# Fitting a Minibinder to a Greasy Patch with a Charged Rim

How does a small protein cover a hydrophobic patch that is bordered by charges? That is the problem posed by this site on D-alanine--poly(phosphoribitol) ligase subunit 2, where leucine, isoleucine, valine and proline lie among several acidic side chains and a lysine. Burying nonpolar surface is generally favorable, but stripping water from a charge is costly unless a partner takes its place.

The target sequence: MSHTDAIRQFVITEFLPDLDPGDLADDHDLITDSVIDSVGTLKLIAWVENTFDLRVGDTELDPDNFRTVTAIDSFIARMREAEAAEN

The starting binder, 94 residues long: SERAAIRRAFNELAAKAQKSILRLAKAVRESDNPDEVPPGAREAFYADVKDILKEAKEKGVDLVDMVMVIFRLVKRYAPEKFAGQFIEFLDALR

Structure prediction before any mutation:
Amino acid sequence: MSHTDAIRQFVITEFLPDLDPGDLADDHDLITDSVIDSVGTLKLIAWVENTFDLRVGDTELDPDNFRTVTAIDSFIARMREAEAAEN
Amino acid sequence: SERAAIRRAFNELAAKAQKSILRLAKAVRESDNPDEVPPGAREAFYADVKDILKEAKEKGVDLVDMVMVIFRLVKRYAPEKFAGQFIEFLDALR
Repeated sequence: MSHTDAIRQFVITEFLPDLDPGDLADDHDLITDSVIDSVGTLKLIAWVENTFDLRVGDTELDPDNFRTVTAIDSFIARMREAEAAEN
Repeated sequence: SERAAIRRAFNELAAKAQKSILRLAKAVRESDNPDEVPPGAREAFYADVKDILKEAKEKGVDLVDMVMVIFRLVKRYAPEKFAGQFIEFLDALR
């Protein structure tokens, strides 16, 4: 199940409150364009952990995982698949 | 070259961060409550992070990359609840 709508809403609400929802492309580089800064990236990670009930370990903390809405969605899918395989 | 100098600065700052978190981890192990970071160790780590991030900015080191390395160290070596406290510290700092 794709979570791009939830991710887009969080990014807009937290970092771009005046942006129309349709104006954030899923492949837009959030980090290079300074939509999210260093602390914002950590807040995003915490939001992912809490919203999707995931544990993001130190080995998964790579900025490329959080650079775009698409990357974040793929990361969530991978983490859920990994947790499902553990059970 | 400039890229090589930035890479060296990044590696040196990452090493400083690692030494600092390991001192924090040692203080936690030696404390009565392993789920909490002692206030003195916390404040020492925060001071080191401030210095590291200031130097990173001065030397052109990417702050997202540096903060991610530091956060990775926190997740690896510090008590679980400290990660949220660290984020609050950084948020208040900026």

The binder meets the target with helix 3, helix 4 and its last residue. Each candidate makes one replacement in the running best, initially the starting design, and only improvements are carried forward. All structures and binding outcomes here are a computer model's predictions, not measurements.

## 1. What does tyrosine in place of Lys75 do?

Lys75, on binder helix 3, forms a salt bridge with the target's Glu49, hydrogen-bonds to its Val56 backbone and rests against its Leu61. The replacement is predicted to weaken binding. No reliable bound arrangement emerges, probably because tyrosine lacks the charge for the salt bridge.

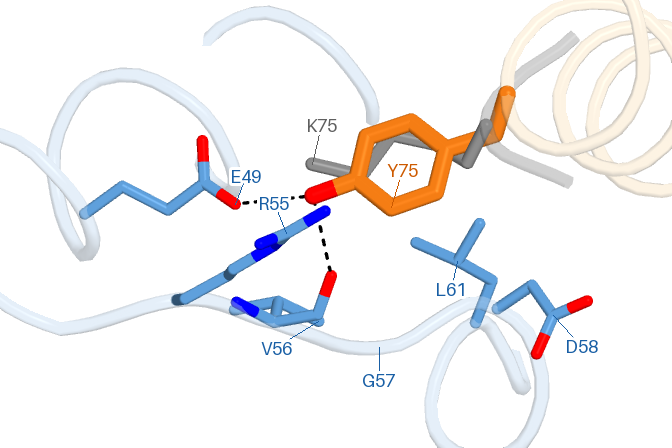
Tyrosine (orange) in place of the binder's Lys75 (gray), with target residues Glu49, Arg55, Val56, Gly57, Asp58 and Leu61 in blue. These views use one predicted model apiece and draw its polar contacts as dashes; the text follows the consensus of the predictions, so the two can differ.

## 2. How does lysine in place of Arg72 fare?

The binder's Arg72, also on helix 3, lies against the target's Asp58 and Leu61. Computed binding hardly moves, so arginine stays. Lysine touches only Leu61, but another long, positive side chain seems an adequate substitute along this acidic edge.

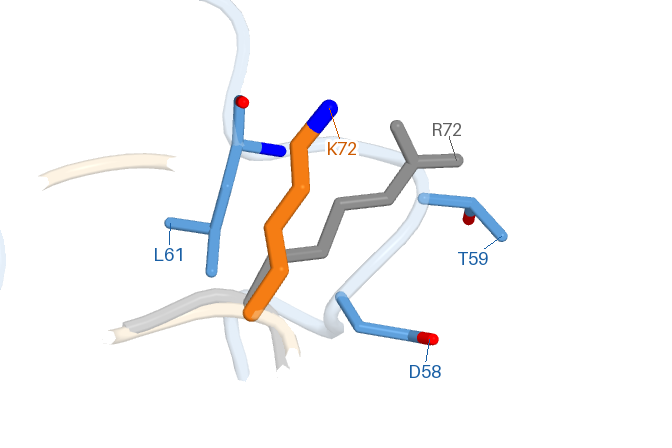
Lysine in place of the binder's Arg72, with target residues Asp58, Thr59 and Leu61.

## 3. What about glutamate in place of Asp65?

Asp65, on binder helix 3, only grazes the target's Pro63. The candidate scores about level with the running best and is set aside. Glutamate keeps both the charge and the glancing contact, which likely explains the tie.

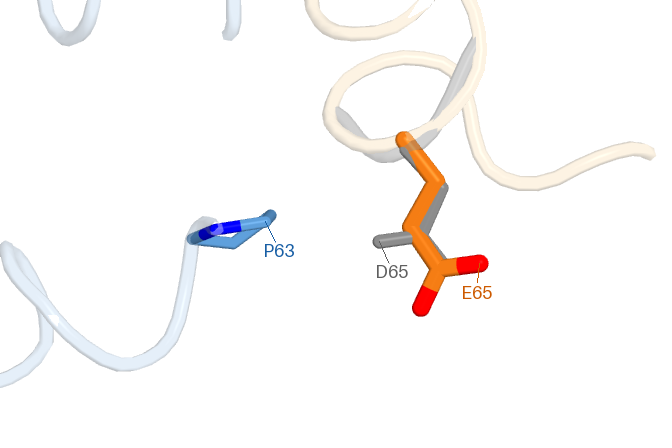
Glutamate in place of the binder's Asp65, with the target's Pro63.

## 4. What happens with alanine in place of Lys75?

The binder's Lys75 reaches the target's Glu49, Val56 and Leu61. With alanine, computed binding goes down sharply. The model cannot place this binder with confidence, presumably because a methyl group supplies neither the salt bridge nor the hydrogen bond, and little packing.

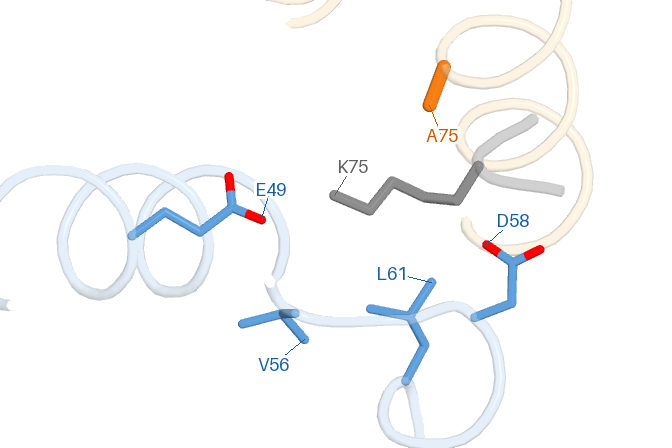
Alanine in place of the binder's Lys75, with target residues Glu49, Val56, Asp58 and Leu61.

## 5. How does leucine in place of Met68 compare?

Met68, on binder helix 3, nestles among the target's Ile45, Leu61 and Pro63. The calculation has no real preference, and methionine remains. Leucine meets the target's Thr41 and Pro63, while the binder's Val64 loses touch with that proline. The patch apparently accepts more than one nonpolar shape.

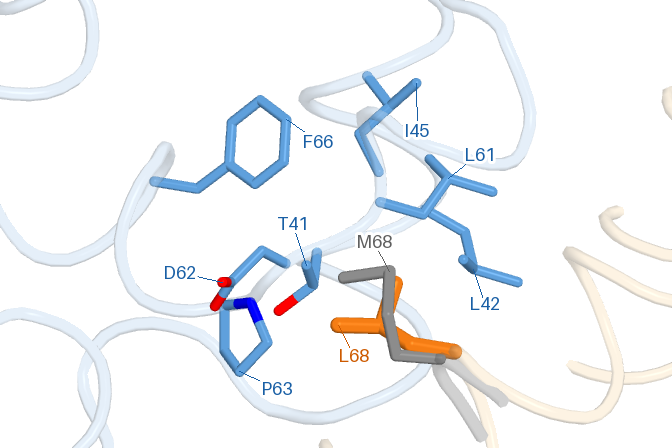
Leucine in place of the binder's Met68, with target residues including Thr41, Ile45, Leu61 and Pro63.

## 6. What does threonine in place of Leu63 do?

Leu63, on binder helix 3, just brushes the target's Ser38. This replacement is expected to hurt, and it leaves the bound arrangement uncertain. So faint a contact explains little; perhaps a short, polar, beta-branched residue supports the helix less well.

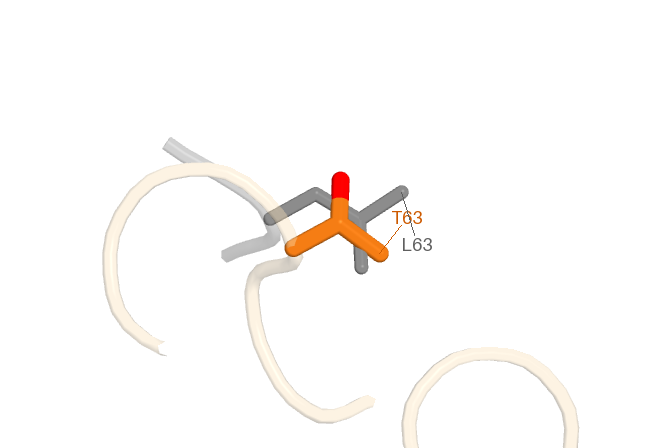
Threonine in place of the binder's Leu63, with no target residue close enough to draw.

## 7. What about alanine in place of Ile21?

Ile21 sits on binder helix 1 and makes no lasting contact with the target. The candidate is favored by the calculation and becomes the running best, carrying Ala21 forward. Alanine makes no lasting contact either, so the interface offers no explanation. A smaller side chain might let the binder's helices settle differently.

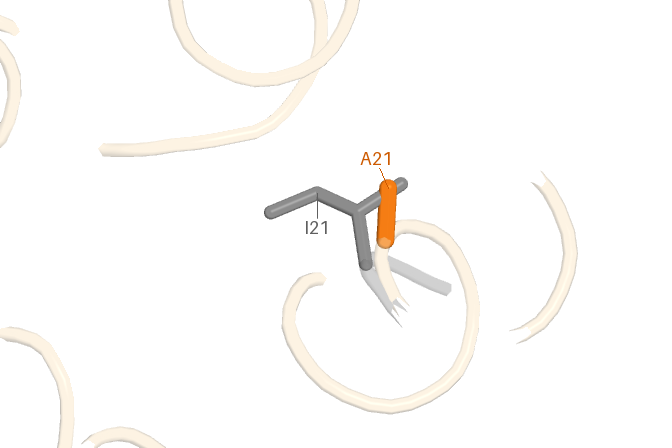
Alanine in place of the binder's Ile21, with no target residue in range.

## 8. How does lysine in place of Arg23 fare?

Arg23, also on binder helix 1, has no consistent partner on the target. Predicted binding is essentially unchanged, and arginine is retained. Lysine likewise finds no partner and preserves the charge, so the target probably sees little difference.

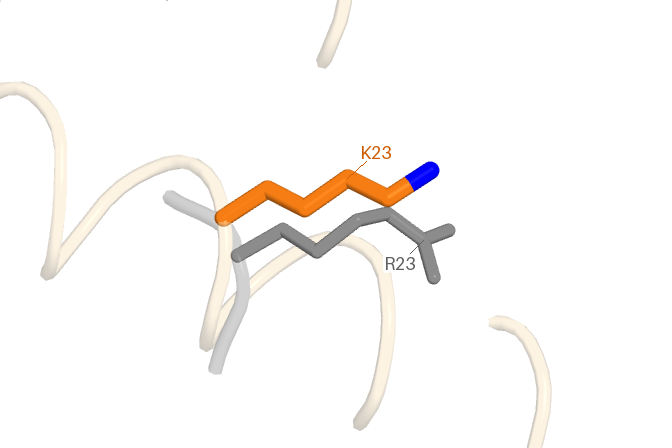
Lysine in place of the binder's Arg23, with no target residue nearby.

## 9. What happens with glutamine in place of Met68?

The binder's Met68 covers the target's Ile45, Leu61 and Pro63. Glutamine scores far below the running best and yields no dependable model of the complex. It is close to methionine in size, and leucine is tolerated, so polarity is the likely problem: an amide would give up water to face mostly hydrocarbon.

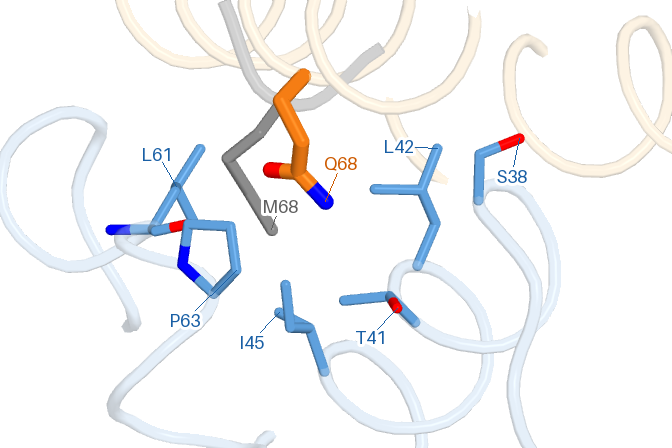
Glutamine in place of the binder's Met68, with target residues including Leu42, Ile45, Leu61 and Pro63.

## 10. What does aspartate in place of Phe71 do?

Phe71, on binder helix 3, presses against the target's Leu42 and Leu61. The replacement is strongly disfavored by the calculation. The new contacts cannot be assigned reliably, but trading a broad ring for a small carboxylate plausibly leaves both a gap and an unpaired charge beside the leucines.

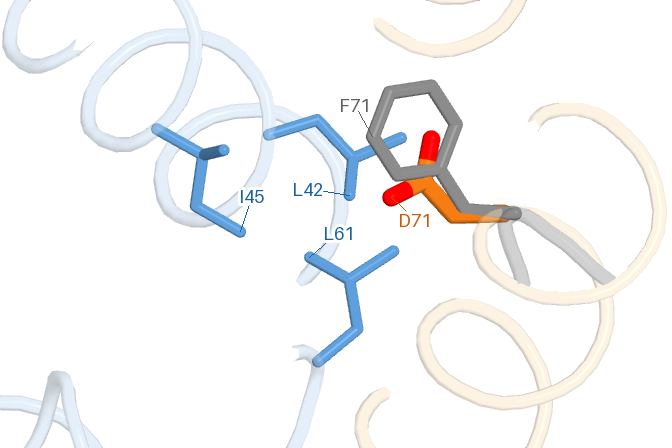
Aspartate in place of the binder's Phe71, laid onto the earlier design's pose, with target residues Leu42, Ile45 and Leu61.

## 11. How does tyrosine in place of Arg72 compare?

In the running best, the binder's Arg72 leans on the target's Leu61 and hydrogen-bonds to its backbone. Computed binding falls steeply with tyrosine, and no trustworthy placement is found. Given lysine's earlier tie, this position seems to need flexibility and positive charge more than arginine itself.

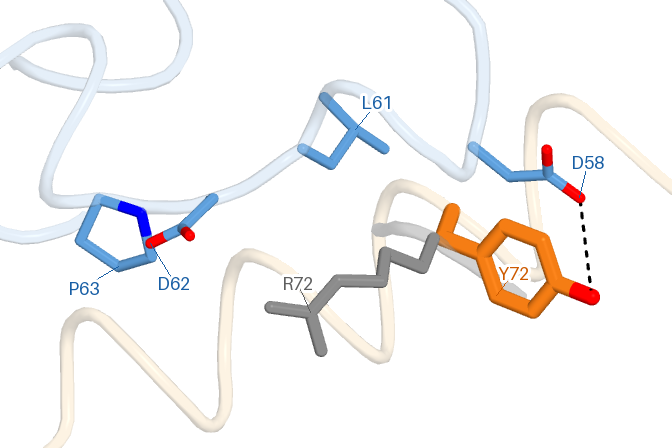
Tyrosine in place of the binder's Arg72, with target residues Asp58, Leu61, Asp62 and Pro63.

## 12. What about glutamate in place of Gly40?

Gly40, on binder helix 2, does not steadily touch the target. The replacement is expected neither to help nor to hurt, and is not kept. Glutamate also stays clear of the interface, probably leaving its charge in water.

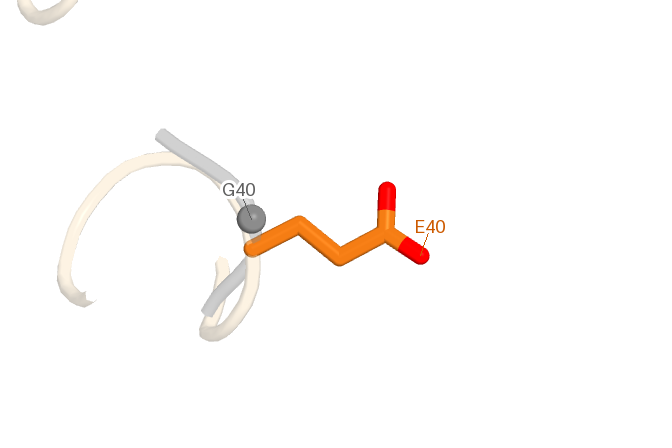
Glutamate in place of the binder's Gly40, with no target residue close enough to show.

## 13. What happens with phenylalanine in place of Asp91?

Asp91, on binder helix 4, touches the target's Val39 and forms a salt bridge with its Lys43. Phenylalanine is predicted to weaken binding greatly, and the binder's position becomes uncertain. Losing the charge pair is a likely cause, though the ring's bulk may contribute.

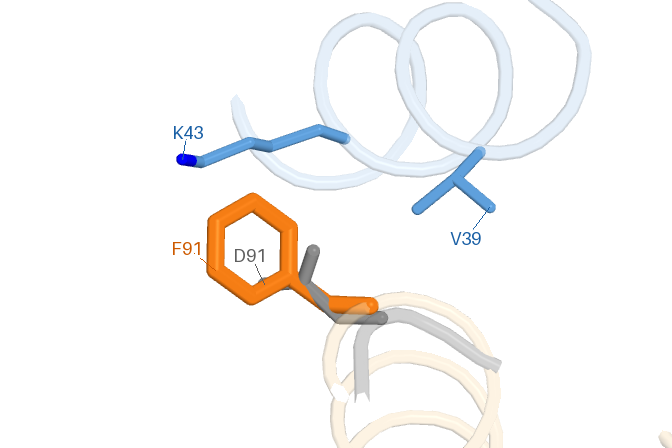
Phenylalanine in place of the binder's Asp91, with target residues Val39 and Lys43.

## 14. How does glutamate in place of Val69 fare?

Val69 lies on binder helix 3 without a persistent target contact. Computed binding goes up, and Glu69 joins Ala21 in the running best. Glutamate gains no steady target partner, so contacts do not account for the result. One possibility is that it steadies helix 3, since glutamate generally suits helices better than valine does.

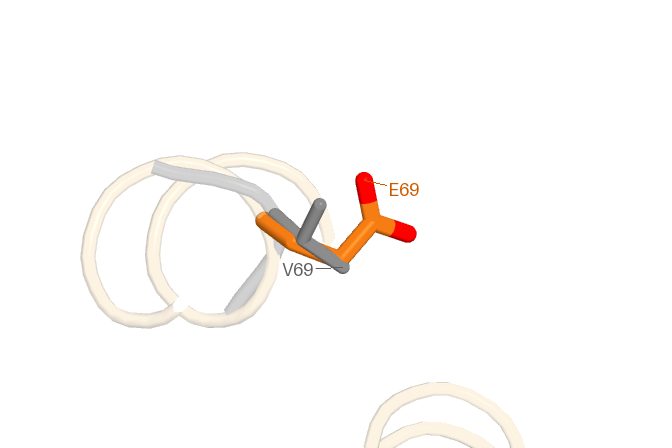
Glutamate in place of the binder's Val69, with no target residue in range.

## 15. What does valine in place of Glu36 do?

Glu36 occupies a binder loop and has no regular contact with the target. The candidate scores about the same as the running best, which keeps its glutamate. Valine does not engage the target either, suggesting that charge here matters little.

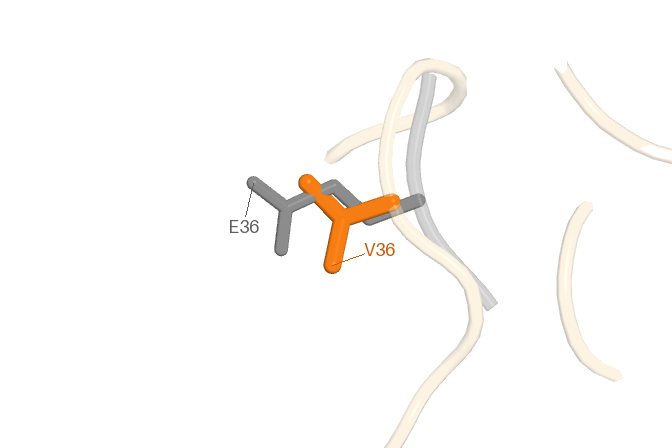
Valine in place of the binder's Glu36, with no target residue nearby.

## 16. How does methionine in place of Leu63 compare?

The binder's Leu63 only skims the target's Ser38. Methionine is predicted to strengthen binding, so Met63 enters the running best. Its contact with that serine is just as faint and does not explain the gain. Taken with threonine's loss, the result hints that a long, nonpolar, helix-friendly residue supports this part of the binder.

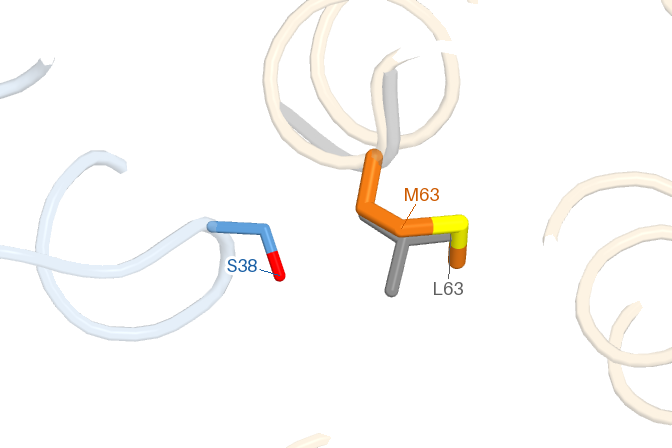
Methionine in place of the binder's Leu63, with the target's Ser38.

## 17. What about proline in place of Glu2?

Glu2, at the start of binder helix 1, forms no stable contact with the target. Computed binding holds steady, and the replacement is dropped. Proline adds no contact and is probably tolerated because a helix's first turn does not need the backbone NH that proline lacks.

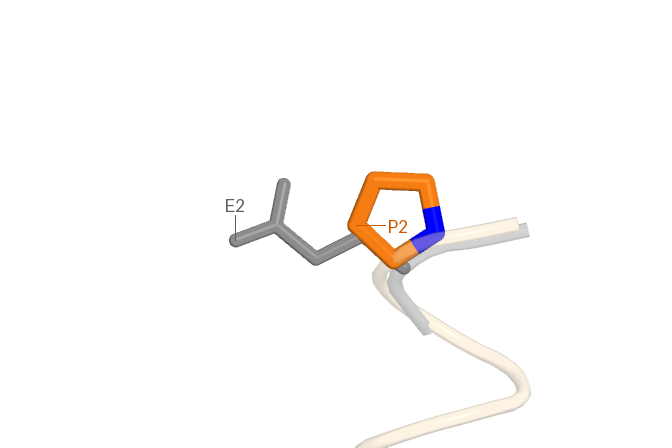
Proline in place of the binder's Glu2, with no target residue close enough to draw.

## 18. What happens with leucine in place of Lys75?

The binder's Lys75 still pairs with the target's Glu49 and hydrogen-bonds to its Val56 backbone, while lying along its Asp58 and Leu61. The calculation heavily disfavors leucine. It touches the target's Gly57, Asp58 and Leu61, but both polar bonds disappear, and the binder's Arg76 loses contact with that aspartate. Together with tyrosine and alanine, this suggests that packing cannot substitute for lysine's charged tip.

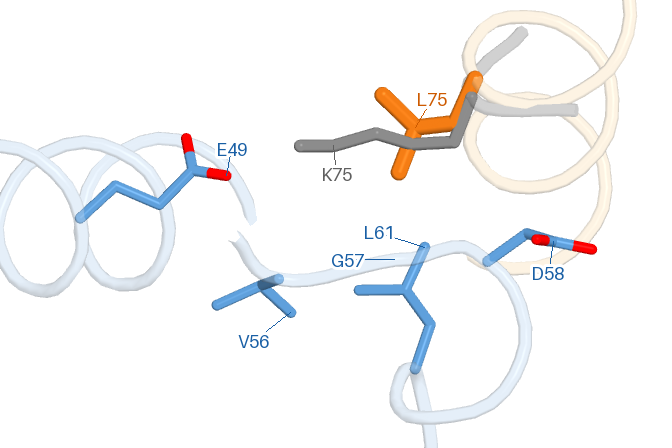
Leucine in place of the binder's Lys75, with target residues Glu49, Val56, Gly57, Asp58 and Leu61.

## What does this target want from a binder?

The best design overall has alanine in place of Ile21, methionine in place of Leu63 and glutamate in place of Val69. Its predicted binding is far better than the start's, and its interface is modelled with confidence.

The final sequence: SERAAIRRAFNELAAKAQKSALRLAKAVRESDNPDEVPPGAREAFYADVKDILKEAKEKGVDMVDMVMEIFRLVKRYAPEKFAGQFIEFLDALR

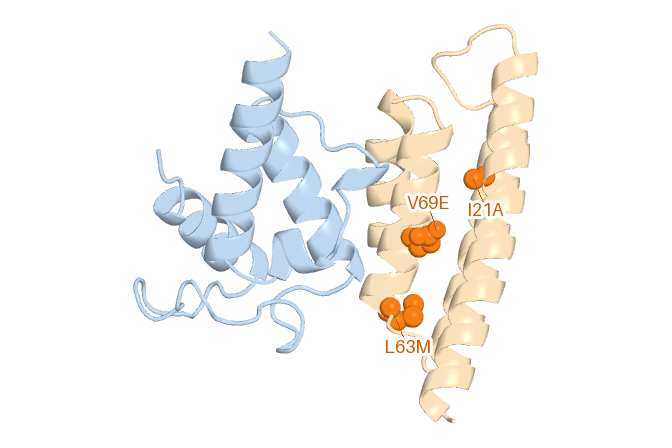
The final complex, with the target in pale blue, the binder in pale orange and the side chains that differ from the start as orange spheres.

The predictions favor a nonpolar center. On binder helix 3, Met68 and Phe71 together cover the target's Leu42, Ile45, Leu61 and Pro63. The binder's Val64, Val67, Ile87 and Leu90 extend that surface toward the target's Ile31, Ser38 and Val39, though these positions go untested. Methionine or leucine suits binder position 68, while glutamine there and aspartate at 71 are choices to avoid.

Around the rim, the calculation favors complementary charges: the binder's Lys75 facing the target's Glu49, arginine or lysine at binder position 72 near the target's Asp58 and Leu61, and the binder's Asp91 facing the target's Lys43. Every uncharged replacement tried at these positions lowers computed binding. The binder's Arg94 adds a modelled salt bridge to the target's Asp37.

The predicted gains all come from binder positions that touch the target faintly or have no steady contact, possibly through effects on the fold. The predictions therefore favor keeping the nonpolar center and charged rim intact, and backing them with alanine at 21, glutamate at 69 and methionine at 63, where threonine is best avoided.